The target was a metallopeptidase family protein from Actinomycetes. Its binding site combined a helical surface, bearing both acidic and hydrophobic side chains, with a neighboring strand.

Target sequence: MTNMPRRSHARRRDRHGRGFRGPVLPMSVPAWRTRADEFDDLLAWDLGTYRRHLGKKMERFDFAVMDVPGHDPAPWEEGIPLARFLPFERPARIHGRIIFYRMPILSALRREADPRLFIHDVVTSQLATALGCMPEDIDYL

The binder was a nanobody of 114 residues, numbered here sequentially along the chain rather than by an antibody convention.

Starting sequence: QVQLVESGGGLVQAGGSLRLSCAASGSIDNILSRGWYRQAPGKQRELVAAIILEILLRYADSVKGRFTLSRDNAKNTVYLQMNSLKPEDTAVYYCNVRSYTDYWGQGTQVTVSS

A model of the two together, with the target as the first chain:
Amino acid sequence: MTNMPRRSHARRRDRHGRGFRGPVLPMSVPAWRTRADEFDDLLAWDLGTYRRHLGKKMERFDFAVMDVPGHDPAPWEEGIPLARFLPFERPARIHGRIIFYRMPILSALRREADPRLFIHDVVTSQLATALGCMPEDIDYL
Amino acid sequence: QVQLVESGGGLVQAGGSLRLSCAASGSIDNILSRGWYRQAPGKQRELVAAIILEILLRYADSVKGRFTLSRDNAKNTVYLQMNSLKPEDTAVYYCNVRSYTDYWGQGTQVTVSS
């Protein structure tokens, strides 16, 4: 049995609470960390772990984070996307950019018991889609 | 100790482009992030673009789609390509490398005229 059951306590429902609260007010000094900084660190760590596990498959993409989708989503879109793949017009080694949207993900996190697992699941789903496979084909947990 | 040296600033008309460079004078261990901040007169220094753990790009909302962070690790250099510049991009731009110690450049002035 692999480490997939690291989520064996998936019934946790701590959807409140949270907050990636730092002491934070945004400052140029490194000791202060904002909620966005904490989110970005968790996202970067999960992506870094995928790079170690997937190797060259991760080299096809750049990864970026921003607060909201680049241009306003149409008001009729059924859900604000949590992430998007933007292909480059002239792909070469890098085929495009996967962008994660901080505010939609943080909003969805309020309903989740385990924020790190939720962020991991968003990353896994987006990578699987971009690679043309199923999440369970690549999920390292 | 390691020094960061910025170059590429200057005066440019709105709509124009500049490319900033930041070269490190030696290697820095355990880099958590590196990128660019800016400070306009009367404002606090703000993030412009950074790469976190060498994998995740972060851009300020005000520059996304117009600015591109890139790097040449063989030269210990980080670049900021700034396109479609606006007068509100006028600021002193600072290179930053965050590890266990923060490193900052001296700053380079970017002035965008209308």
């Amino acid at each position: 049995m692999t480490n997939m059951p690291r989520r064996s306590h998936a019934r946790r429902r701590d959807r409140h609470g949270r907050g990636f609260r730092g002491p934070v007010l945004p400052m140029s000094v490194p000791a202060w960390r904002t909620r966005a900084d904490e989110f970005d660190d968790l996202l970067a760590w999960d992506l870094g772990t995928y790079r170690r596990h997937l190797g060259k498959k991760m080299e096809r993409f750049d990864f970026a984070v921003m607060d909201v989708p680049g241009h306003d989503p149409a008001p009729w879109e059924e859900g604000i996307p949590l992430a998007r793949f933007l292909p480059f017009e002239r792909p070469a080694r890098i085929h495009g950019r996967i962008i994660f949207y901080r505010m939609p993900i943080l909003s969805a996190l309020r309903r989740e018991a385990d924020p790190r697992l939720f962020i991991h699941d968003v990353v896994t789903s987006q990578l699987a889609t971009a690679l043309g496979c199923m999440p369970e084909d690549i999920d390292y947990l | 100790q390691v020094q960061l040296v910025e170059s590429g600033g200057g005066l440019v008309q709105a709509g124009g482009s500049l490319r900033l460079s930041c070269a490190a004078s030696g290697s820095i261990d355990n880099i958590l992030s590196r990128g660019w901040y800016r400070q306009a007169p009367g404002k606090q220094r703000e993030l412009v673009a950074a790469i976190i753990l060498e994998i995740l790009l972060r851009y300020a909302d005000s520059v996304k789609g117009r600015f591109t962070l890139s790097r040449d690790n063989a030269k210990n250099t980080v670049y900021l390509q700034m396109n479609s510049l606006k007068p509100e991009d006028t600021a002193v731009y600072y290179c930053n490398v965050r590890s266990y110690t923060d490193y900052w450049g001296q700053g380079t002035q970017v002035t965008v005229s209308s």

All structures and binding outcomes were predicted by computation, and none was measured. In the starting design, CDR2 residues 52 to 58 lay against the target's helix, around D37 to R51, and its strand, around F63 to V65. Every mutation was made in the binder, and each mutant was built from and compared with the current lead, initially the starting design.

The first mutant combined R98F and D102L in CDR3. R98 had rested against target P30, close to the like-charged target R33, while D102 only grazed P30. The model predicted impaired binding. Both new residues kept their relationship to P30, and the pose shifted. Removing a possible repulsion had not paid off, and the contacts did not explain why.

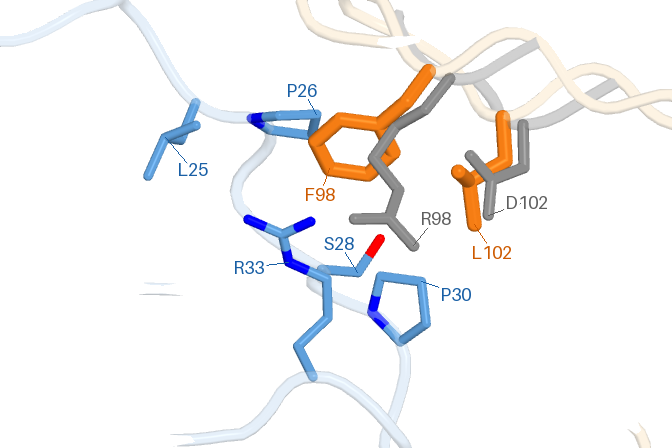
R98F and D102L near target P30 and R33, with old side chains in gray, new ones in orange and target residues in blue. Dashes in these pictures mark polar contacts in a single prediction; only those that persist from model to model count as bonds in the text.

The next mutation, I31V, shortened a CDR1 residue that had no consistent contact with the target. This binder was predicted to be comparable to the current lead. The pose moved, but V31 also stayed clear of the target, so the lost methyl group probably mattered little. The mutation was not kept.

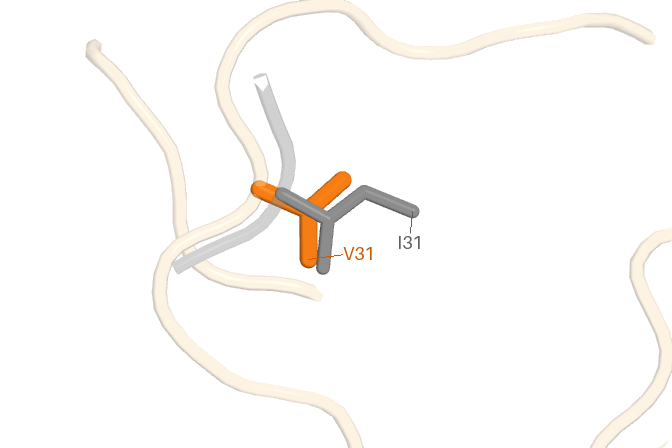
I31V, with no target residue close enough to be drawn.

R58E reversed a charge in CDR2. R58 had formed salt bridges with target D37 and D40 and lain against V65, near the target's own R102. The mutation was predicted to be highly unfavorable, and no reliable binding pose emerged. A glutamate would face two acidic residues, a repulsion that probably outweighed any attraction to target R102.

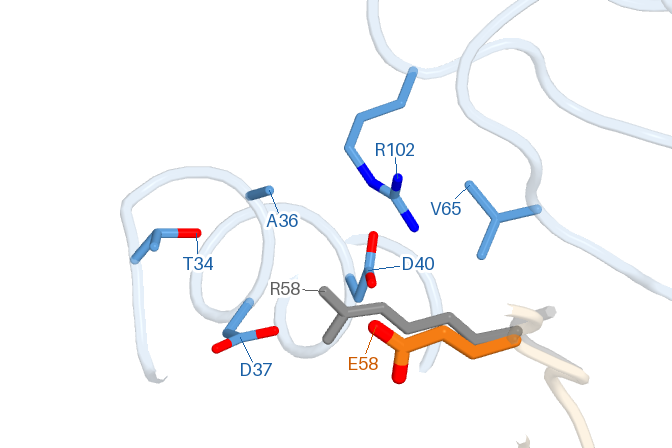
R58E among target D37, D40, V65 and R102.

L53A was then paired with L57F. L53 had touched target A44 and W45, whereas L57 had touched target A64 and formed backbone hydrogen bonds with F63 and V65, as neighboring strands do in a sheet. Modeling indicated severely impaired binding, and the mutant could not be placed with confidence. Alanine may have left the helix uncovered, or phenylalanine may have crowded the strand pairing; the two effects could not be separated.

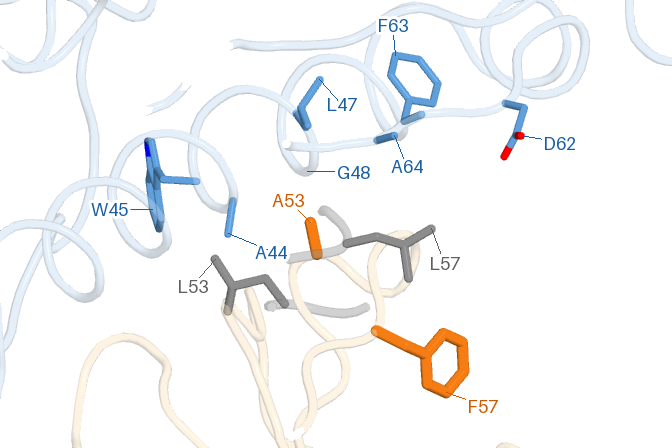
L53A and L57F beside target A44, W45 and the strand from D62 to A64.

The following mutant carried L56V and R98L. L56 had nestled between helix and strand, touching target D40, L43, A44, L47, F63, A64 and V65, while R98 lay by target P30. This binder was predicted to be far weaker than the current lead and had no dependable pose. The extensive packing of L56 made its shortening the likelier cause, although R98L could have contributed.

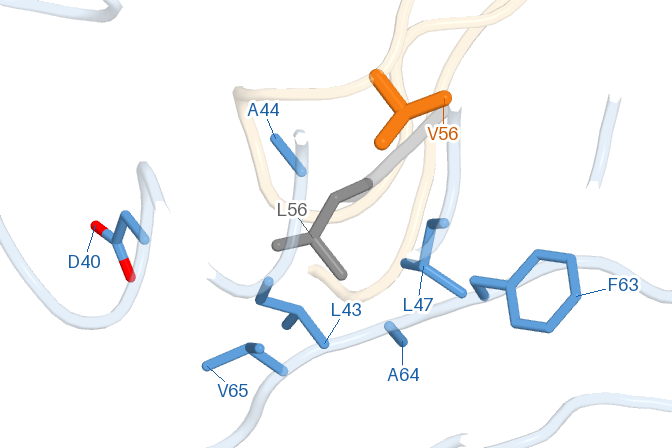
L56V amid target L43, A44, L47, F63 and V65.

I55L moved a methyl branch in a side chain that had contacted target A44, L47, G48, R51 and F63. The mutation was computed to be unfavorable. Leucine retained L47, R51 and F63 but lost A44 and G48, although binder R58 gained packing against target D40. Isoleucine, which branches closer to the backbone, apparently fitted better against these small helix residues.

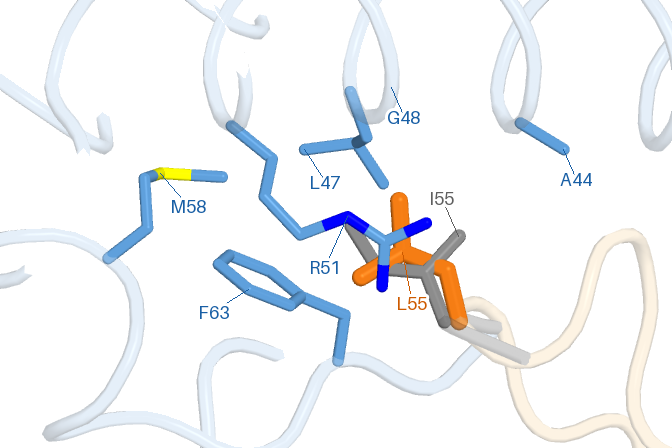
I55L beside target A44, L47, G48, R51 and F63.

L53Y and D102A came next, replacing the leucine on target A44 and W45 and the aspartate that brushed target P30. The model predicted essentially unaltered binding, and neither was retained. Y53 kept both helix contacts and showed a backbone hydrogen bond to target R51, while A102 made no lasting contact. Position 53 thus seemed to have room for a larger side chain.

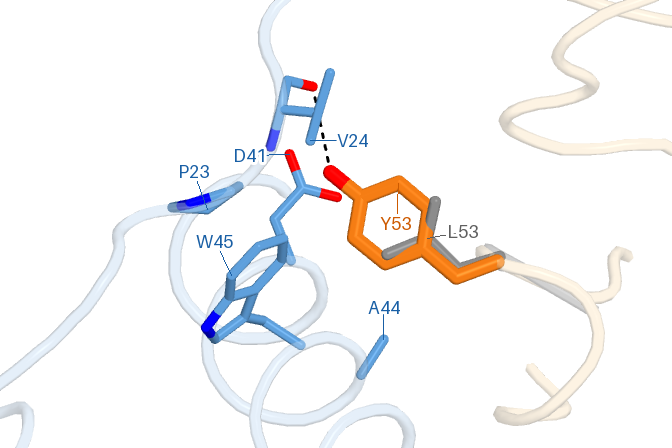
L53Y near target D41, A44 and W45.

Another mutant combined I28L and E54D. I28 in CDR1 had no regular target contact, and E54 had a backbone hydrogen bond to target R51. This binder was predicted to be stronger and became the current lead, carrying both mutations forward. D54 kept the hydrogen bond and added a salt bridge to R51, while binder R98 no longer sat near target R33. The shorter acid probably positioned its charge better, though L28, still away from the target, could have helped indirectly.

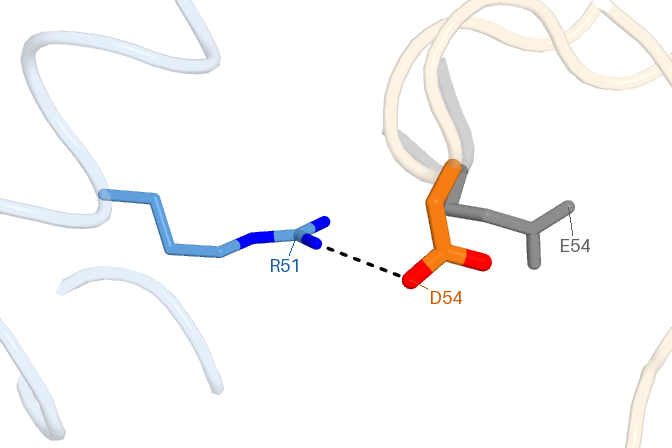
E54D beside target R51.

L56V was then made alone. In the current lead, L56 touched target D40, L43, A44, F63, A64 and V65. The mutation was predicted to be highly unfavorable, again leaving no credible pose. The loss of one methylene group and a change in branching were therefore enough to undo the modeled complex, probably because valine could not fill the space between helix and strand.

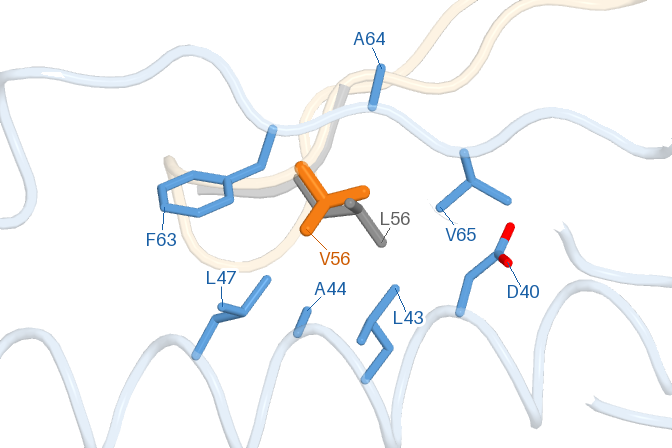
L56V between target helix residues L43 and A44 and strand residues F63 to V65.

L32K in CDR1 and T101R in CDR3 placed positive charges at positions without persistent target contacts. The model predicted improved binding, and this double mutant became the current lead. Neither new side chain engaged the target consistently, and binder I52 lost its contact with target D40. Long-range attraction to the acidic site was conceivable, but no direct contact accounted for the gain.

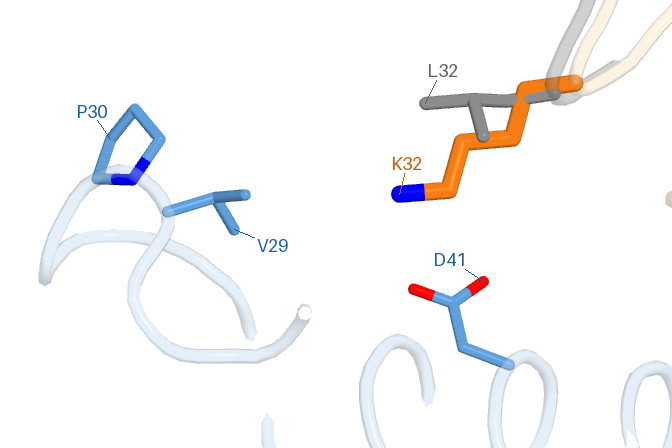
L32K with target V29, P30 and D41.

L53G was next combined with L56P. L53 had covered target A44 and W45 and now also had a backbone hydrogen bond to target R51, while L56 sat between helix and strand. This binder was predicted to be far weaker than the current lead, with no well-defined pose. Both mutations removed hydrophobic bulk, and a flexible glycine or a rigid proline could also have distorted the loop.

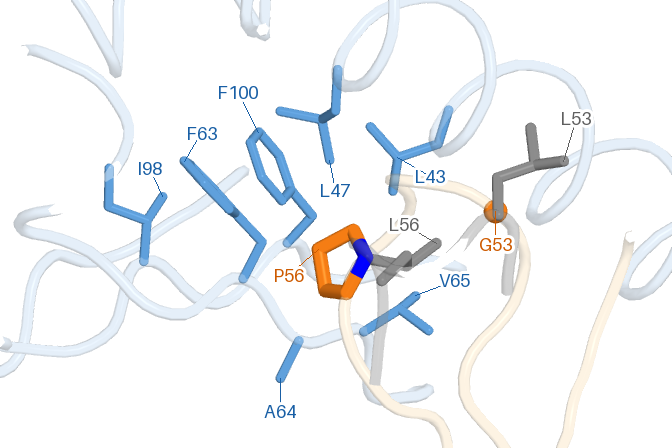
The L56P and L53G mutant laid onto the current lead's pose, with target L43, L47, F63 and V65.

D54E and R58Y altered the residues that formed salt bridges with target R51 and with target D37 and D40, respectively. The pair was computed to be strongly unfavorable. In a shifted pose, E54 kept only its backbone hydrogen bond, and Y58 lay against target V65 and R102. Binder I52 regained target D40, and binder R71 moved away from the like-charged target R51, but these changes apparently could not make up for the lost salt bridges.

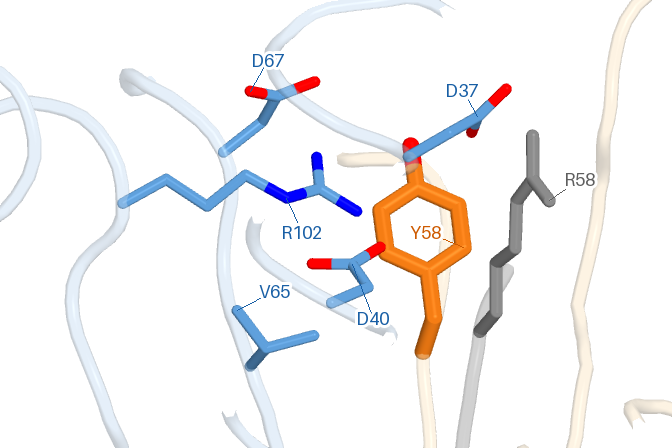
R58Y among target D37, D40, V65 and R102.

L53R introduced a charge where leucine had contacted target A44 and W45 and, through its backbone, R51. Modeling indicated improved binding, and the mutant became the current lead. R53 kept the packing on A44 and W45 and formed a salt bridge with target D41, though the backbone bond was gone; binder L56 also regained target L47. Arginine probably suited this position because its long stem could replace leucine while its charged tip reached the aspartate.

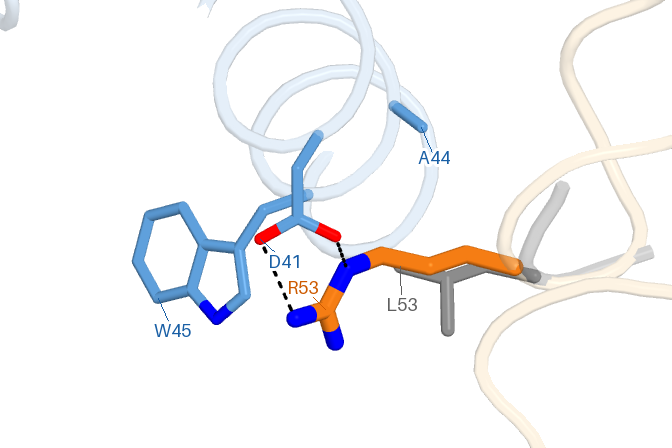
L53R beside target D41, A44 and W45.

I55L was made again in this new background, where I55 touched target A44, L47, R51 and F63. The resulting binder was predicted to be far weaker than the current lead. Leucine once more lost A44, and its neighbor L56 lost target L47. The repeated pattern suggested that side-chain shape mattered here, beyond hydrophobicity alone.

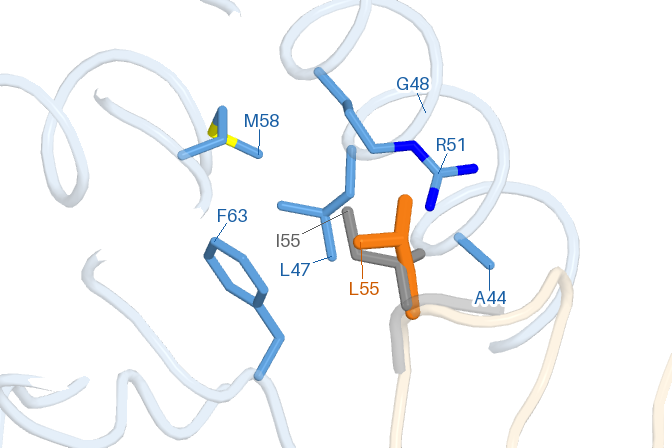
I55L with target A44, L47, R51 and F63.

R53K and D54G changed adjacent residues. R53 had paired with target D41 and rested on A44 and W45, and D54 had paired with target R51. The combination was predicted to be highly unfavorable. K53 touched only A44, and G54 retained only the backbone hydrogen bond to R51. Lysine preserved the charge but not arginine's contacts, perhaps because it is shorter and lacks the flat guanidinium group. Glycine's lost salt bridge may have mattered as much.

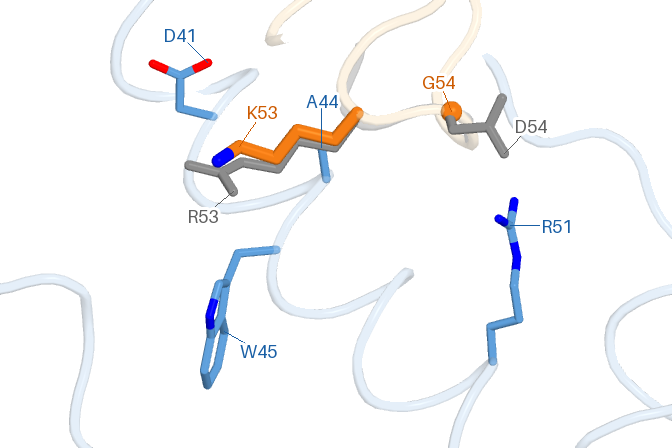
R53K and D54G near target D41, A44, W45 and R51.

L56Y was paired with R98Y. L56 had filled the space lined by target L43, A44, L47, F63 and V65, whereas R98 no longer contacted the target consistently. The model predicted severely impaired binding and gave no trustworthy pose. Tyrosine was probably too bulky for position 56, which with the valine result suggested a narrow size tolerance, although R98Y was not tested separately.

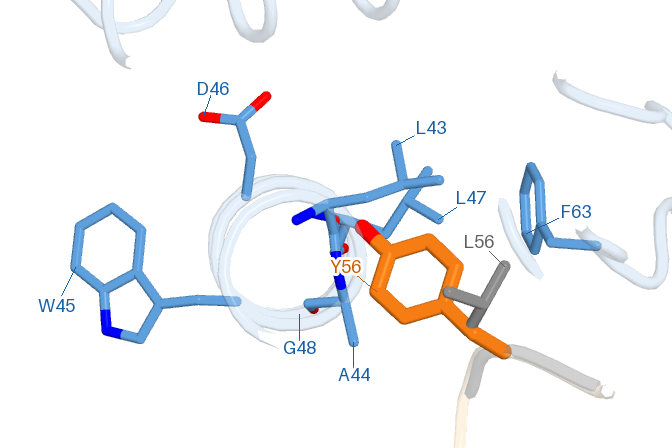
The L56Y mutant laid onto the current lead's pose, with target L43, A44, L47 and F63.

L57K and R58T changed the end of CDR2. L57 had touched target D62 and A64 and bonded to the backbone of F63 and V65, while R58 had paired with target D37 and D40. This binder was predicted to be weaker than the current lead. The pose shifted; K57 kept the backbone bonds and gained a salt bridge with target D62, and T58 formed a hydrogen bond with target R102. These gains probably fell short of replacing the arginine's salt bridges and the leucine's packing.

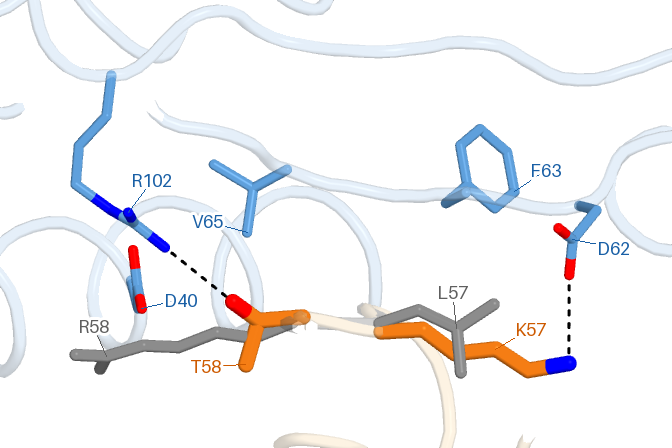
L57K and R58T near target D40, D62, F63, V65 and R102, with the current lead laid onto the new pose.

The best design overall was the lead obtained with L53R, which also carried I28L, L32K, E54D and T101R. It was predicted to bind far better than the starting design, and its interface was modeled with confidence.

Final sequence: QVQLVESGGGLVQAGGSLRLSCAASGSLDNIKSRGWYRQAPGKQRELVAAIIRDILLRYADSVKGRFTLSRDNAKNTVYLQMNSLKPEDTAVYYCNVRSYRDYWGQGTQVTVSS

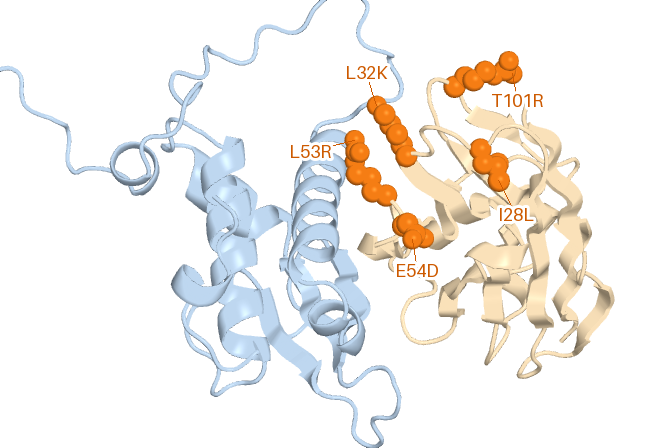
The whole final complex, with the target in pale blue, the binder in pale orange and side chains that differ from the start as orange spheres.

Taken together, the predictions favored a CDR2 with a closely fitted hydrophobic center flanked by complementary charges. Binder position 56 called for leucine between the target's helix and strand, and position 55 for isoleucine against target A44, L47, R51 and F63. I52 added packing on the helix but was never varied, while L57 paired with the target strand through its backbone. Around this center, the preferred residues were arginine at 53 for target D41 and W45, aspartate at 54 for target R51, and arginine at 58 for target D37 and D40. Of the retained mutations, only L53R had been tested alone, and those in CDR1 and CDR3 had no clear structural explanation.

The predictions argued against resizing position 56, placing an acid at 58, or trading away the established salt bridges. They also cautioned against assuming that similar residues were interchangeable, since even leucine for isoleucine at 55 and valine for leucine at 56 weakened the modeled binding.